Researcher: The target is the transcriptional antiterminator Rof from Acidithiobacillus: MHSAYKPISCELHSALELAAMRRRPARLHMTDGSWQDGIILDVWTEQGREWLCLRRLDGDVEIDLTHIQQVQENTAS

The starting nanobody, numbered sequentially like the target, is: EVQLVESGGGLVQAGGSLRLSCAASGFTVSEAIMTWYRQAPGKEREWVAAIYNDGSTYYADSVKGRFTISRDNSKNTVYLQMNSLKPEDTAVYYCNVFSILGRPKYAKYWGQGTQVTVSS

Predicted complex (target, then binder):
């Protein structure tokens, strides 16, 4: 089976870029159902794939944008 | 149980200052991302400021240079010092815990908030 890279929607990408630019706290709903919380420090492209750096309480992590389903700011359920 | 109680709001003339307090219980503020939000009538709630467990601070552009978030770990309390207030800062201000170290996901509770009214 072939798996091809499919970038996220322009709407989601724009929301992530805006959150990073404003340094506002964000909640990322991941495609595996988990949540990742923090401030997006940067969004970039490397070797044809899109990434972000999320500053969490327990350290910084790099996240492939295709693993993100939705971005929310701190709005309870 | 997490509880957050905001206080310190009031009526102030433009150019004035207020300090808001957020007393927290059920967790330690130095182990969390603590945040302030505000909501003006007819508008969506907007983020104002955050302070991380390591003490680093972040601000919305609209308040940068005028507002300062801080905390007193001995009182488990977070503050928002608001200087050079403008009528557009008029809103109900809410303290919120955005994330707590070692807790996977925490539902956010919005208390009653504290009203800040800035007259021209």

Modeller: All structures and outcomes here are a model's predictions, unverified by measurement.

Researcher: What does Y59E+S99P+Y106F do to the strength of the complex? Binder Y59 grazes target R22, S99 grazes target D37 and L57, and Y106 grazes target R27.

Modeller: It is predicted to weaken it, and no reliable pose emerges. Proline may distort the CDR3 loop, but the edits cannot be separated.

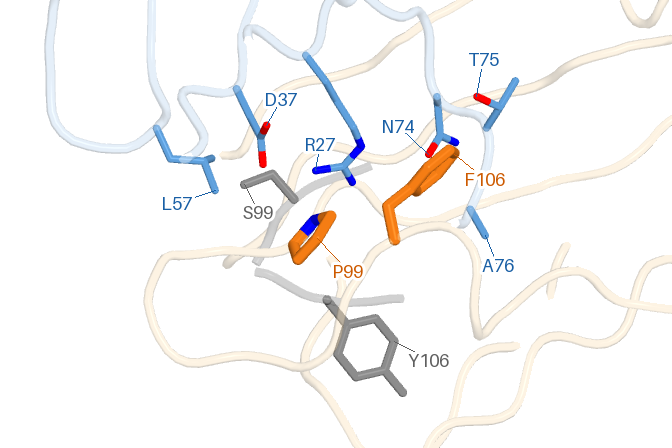
Y106F and S99P overlaid on the earlier pose near target R27, D37 and L57, with old side chains gray, new ones orange and target residues blue. Dashes in these pictures mark polar contacts in a single prediction; some don't hold up in repeat predictions, and the text doesn't count them.

Researcher: Is Y52L expected to keep, gain or lose binding? This CDR2 tyrosine packs against target I39 and R55 and hydrogen-bonds to their backbone.

Modeller: It is likely to gain binding, and becomes the baseline. Leucine keeps the packing without the hydrogen bonds, while binder A50 reaches target P25 and binder S99 meets target D37. A smaller hydrophobic group may let the surfaces settle together.

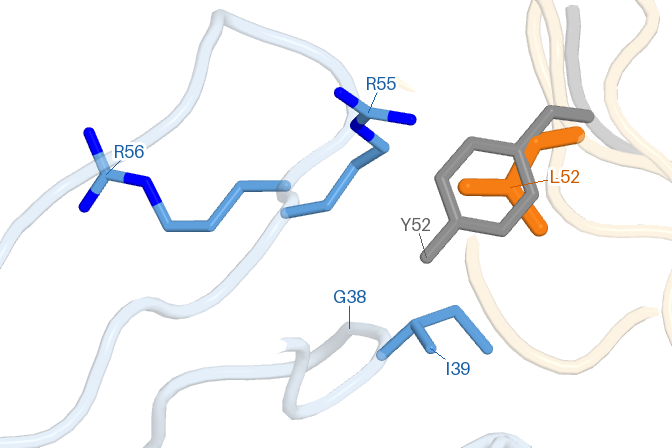
Y52L beside target I39 and R55.

Researcher: Is L52S, replacing that leucine against target I39 and R55, likely to hurt the interaction?

Modeller: Yes, it likely hurts it. Serine makes no lasting contact, probably being too short and polar to cover the isoleucine.

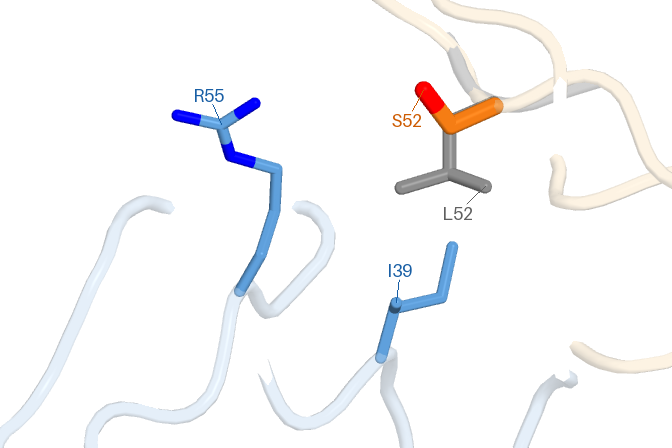
L52S beside target I39 and R55.

Researcher: How does D54A+N96H+V97M fare against the baseline? Binder D54 brushes target R55, while N96 and V97 in CDR3 have no steady partner.

Modeller: It fares far worse in the predictions, with no dependable pose. The old contacts don't explain this, though bulkier residues might disturb the base of CDR3.

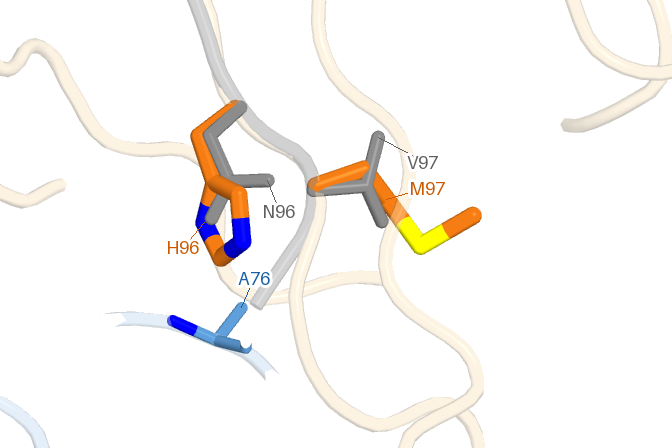
N96H and V97M overlaid on the earlier pose near target A76.

Researcher: Does A32E+Y58W+L101Y retain less affinity? Binder A32 skims target L57, Y58 rests on target R23 and I39, and L101 on target L57 and D58.

Modeller: Yes, far less is predicted, and its placement is uncertain. Enlarging two packing residues could cause crowding, but no single edit can be blamed.

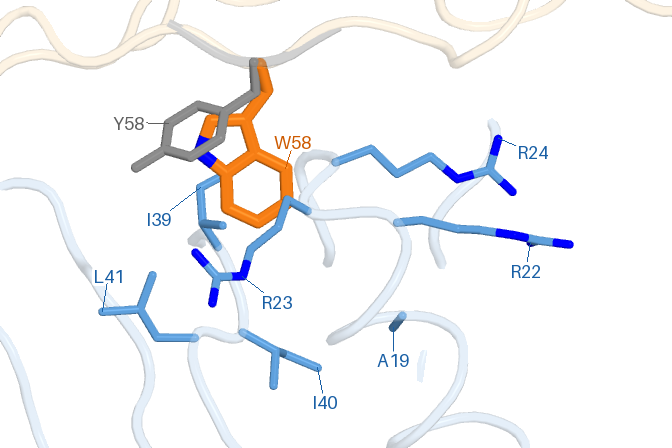
Y58W overlaid on the earlier pose near target R23 and I39.

Researcher: What does Y58L+L101P+K105D do to the complex? Binder Y58 and L101 have those same partners, and K105 in CDR3 lies against target W35.

Modeller: It greatly weakens it in the model, leaving no trustworthy pose. Losing an aromatic ring, stiffening the loop and reversing a charge could each contribute.

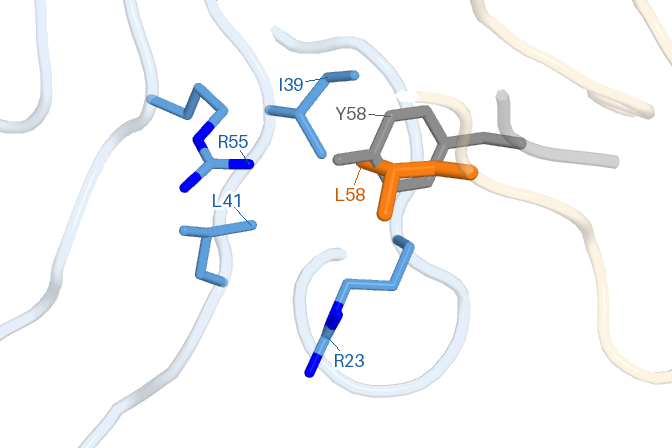
Y58L beside target R23, I39 and R55.

Researcher: Should K105V, replacing only the lysine on target W35, keep, gain or lose binding?

Modeller: It is likely to gain binding, and joins Y52L in the baseline. The valine's backbone hydrogen-bonds to target R27, and binder W47 picks up target R23. Removing a positive charge near R27 may ease the approach.

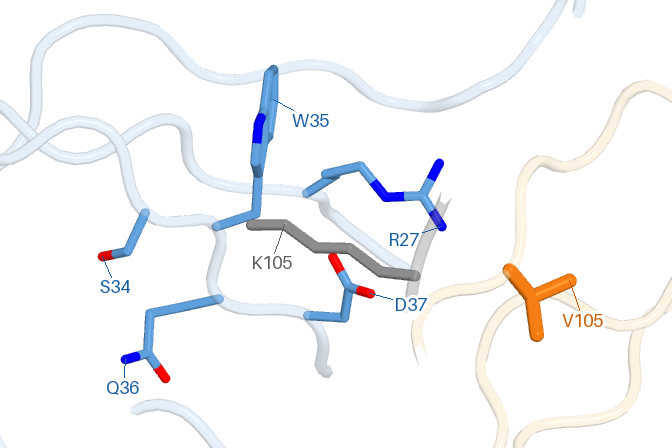
K105V beside target R27 and W35.

Researcher: Is S56Y likely to hurt? This CDR2 serine only brushes target R55.

Modeller: Yes, it likely hurts. Tyrosine also just brushes the arginine, and binder S99 loses a hydrogen bond to target D37. In this setting the ring seems to add bulk without useful packing.

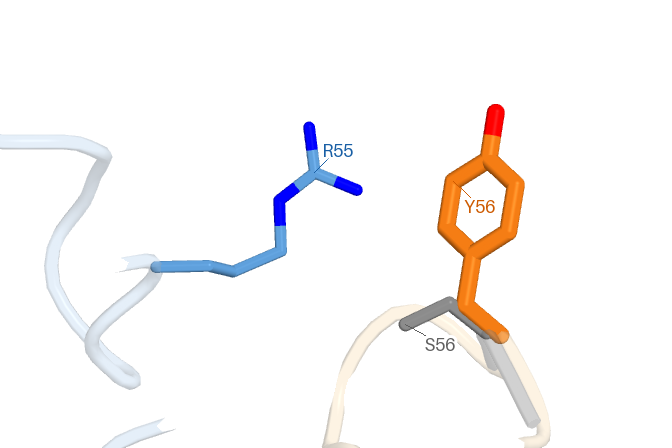
S56Y beside target R55.

Researcher: How does Y58L+V105N+A107G compare? Binder Y58 packs on target R23 and I39 and now hydrogen-bonds to target R55. V105 has its backbone bond to target R27, and A107 skims target R27, N74 and S77.

Modeller: It is predicted to fare far worse. L58 keeps the packing, but both hydrogen bonds go, and binder A50 and S99 lose their contacts. Despite gains at target N74 and T75, the fit seems to loosen, perhaps through several edits together.

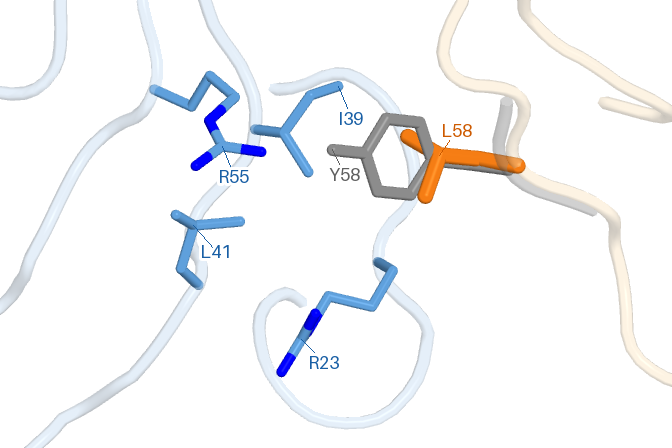
Y58L beside target R23, I39 and R55.

Researcher: Does L52F+L101A+V105R retain less affinity? Binder L52 covers target I39 and R55, L101 covers target L57 and D58, and V105 bonds to target R27.

Modeller: Yes, less is expected. F52 additionally reaches target G38 and R56, but A101 hardly meets target L57, and R105 packs against target W35 and the like-charged R27. Lost packing and repulsion may outweigh the broader ring contact.

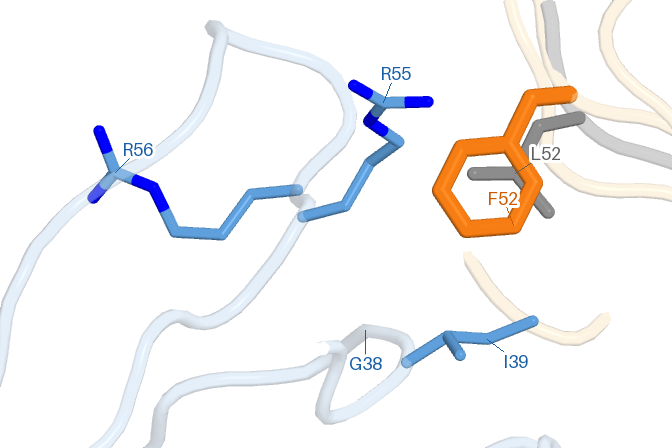
L52F beside target G38, I39, R55 and R56.

Researcher: What does E31K+G55R+S56Y do to the complex? Binder E31 in CDR1 grazes target L57, G55 has no steady partner, and S56 grazes target R55.

Modeller: It is predicted to strengthen it, so all three enter the baseline. Y56 now packs on target R55, while binder K31 still only grazes and binder R55 finds no partner. Binder I33, Y37 and L52 gain target P25, A76 and L57 respectively, though binder N53 and W47 lose contacts. Since S56Y alone does worse, the ring's value may depend on the accompanying edits.

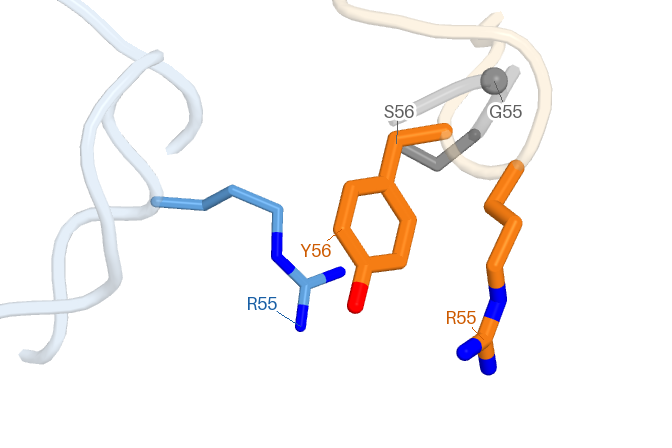
S56Y and G55R beside the target's R55.

Researcher: Should Y58E keep, gain or lose binding? The tyrosine still lies on target R23 and I39 and bonds to target R55.

Modeller: It is likely to lose binding. Glutamate keeps the packing but not the hydrogen bond, and binder L52 leaves target L57. Even between arginines, the tyrosine's reach and shape appear to matter more than an opposite charge.

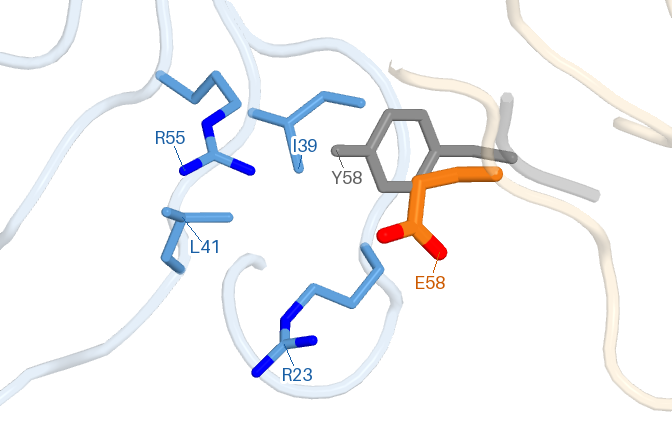
Y58E beside target R23, I39 and R55.

Researcher: Is L52F+Y56S+V105D likely to hurt? Binder L52 touches target I39, R55 and L57, Y56 rests on target R55, and V105 now only skims target R27 and W35.

Modeller: Yes, it likely hurts a great deal. F52 misses target L57, S56 and D105 make no lasting contact, and binder I33 and A50 leave target P25. Reduced packing is a plausible cause, though no edit is isolated.

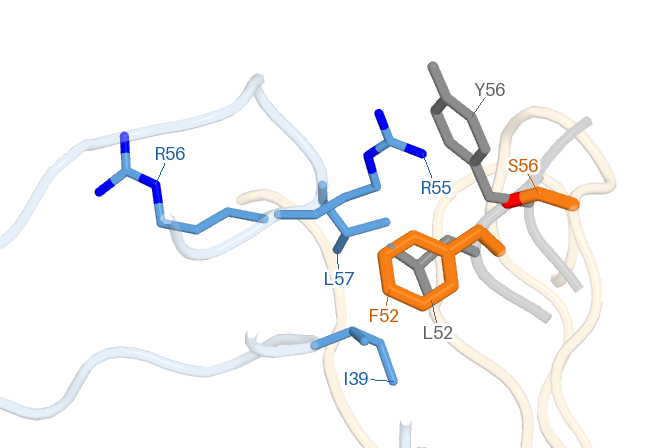
L52F and Y56S beside target I39, R55 and L57.

Researcher: How does V105N alone fare, replacing the valine that skims target R27 and W35?

Modeller: About equally in the predictions, so the baseline stands. Asparagine has no steady partner, and binder Y37 and W110 leave target A76. Apparently this position does not need valine specifically.

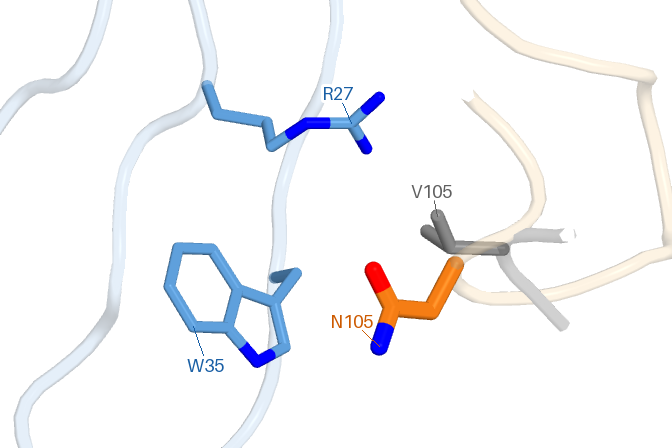
V105N beside target R27 and W35.

Researcher: Does F98Y retain less affinity? This CDR3 ring sits among target P25, A26, D37 and T75, and its backbone bonds to target R27.

Modeller: Yes, it is predicted to retain less. Tyrosine adds hydrogen bonds to the backbone of target P25, A26, R27 and E73, but stops packing on D37 and T75. Those bonds may not repay stripping water from the hydroxyl and shifting the ring.

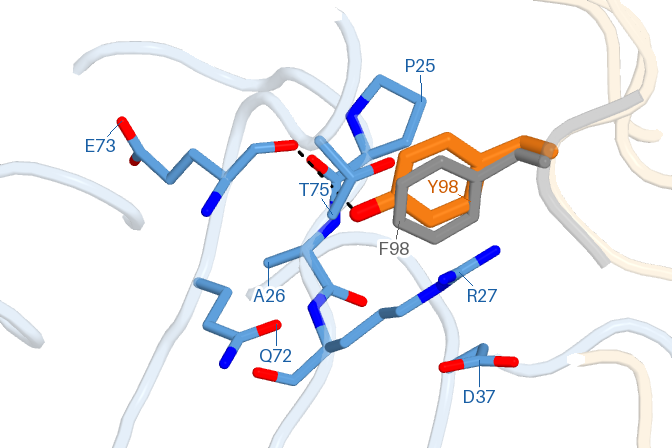
F98Y among target P25, A26, R27, D37, E73 and T75.

Researcher: What does Y56L do, replacing the ring on target R55?

Modeller: It weakens the modelled complex. Leucine still touches that arginine, but binder Y58 loses target R23. In this baseline, a flat ring may suit the arginine's planar end better.

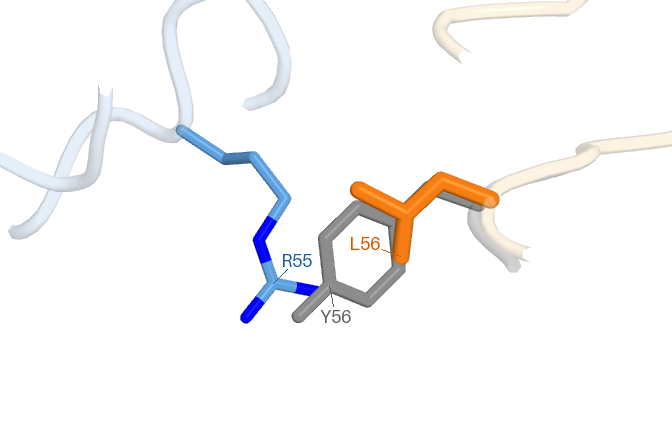
Y56L beside target R55.

Researcher: Should L101V keep, gain or lose binding? The leucine now packs on target D58.

Modeller: It is likely to lose binding. Valine touches target L57 instead, and binder Y58 leaves target R23, despite new hydrogen bonds from binder Y37 and Y106 to target N74 and E73. Leucine's extra length may matter.

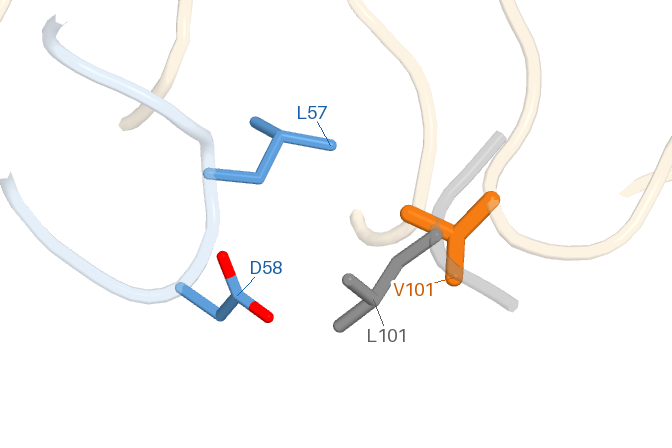
L101V beside target L57 and D58.

Researcher: Which design is best overall?

Modeller: The one carrying E31K+Y52L+G55R+S56Y+K105V, predicted to be far better than the start, with a confidently modelled interface: EVQLVESGGGLVQAGGSLRLSCAASGFTVSKAIMTWYRQAPGKEREWVAAILNDRYTYYADSVKGRFTISRDNSKNTVYLQMNSLKPEDTAVYYCNVFSILGRPVYAKYWGQGTQVTVSS

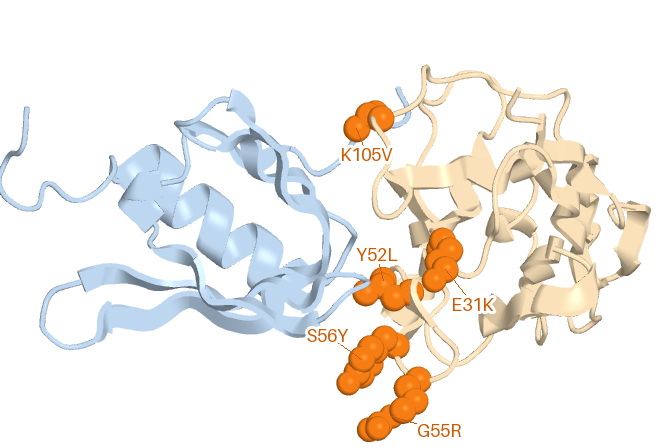
The final complex, with the target pale blue, the binder pale orange and changed side chains as orange spheres.

Researcher: What does this target want from a binder?

Modeller: The predictions favor well-fitted hydrophobic and aromatic packing. Around target I39 and R55, they favor leucine at binder 52, tyrosine at 58 and, alongside K31 and R55 on the binder, tyrosine at 56. In CDR3, they favor phenylalanine at 98 against target P25 and A26, leucine at 101 by target D58, and a modest neutral residue at 105. Binder I33, W47 and A50 also enclose target P25, S99 meets target D37, and Y37, K108 and W110 hold target T75 and A76.

They disfavor shrinking the side chains at 52, 56, 58 or 101, adding a hydroxyl at 98, and probably placing positive charge near target R27. Extra hydrogen bonds do not appear to make up for disturbed packing.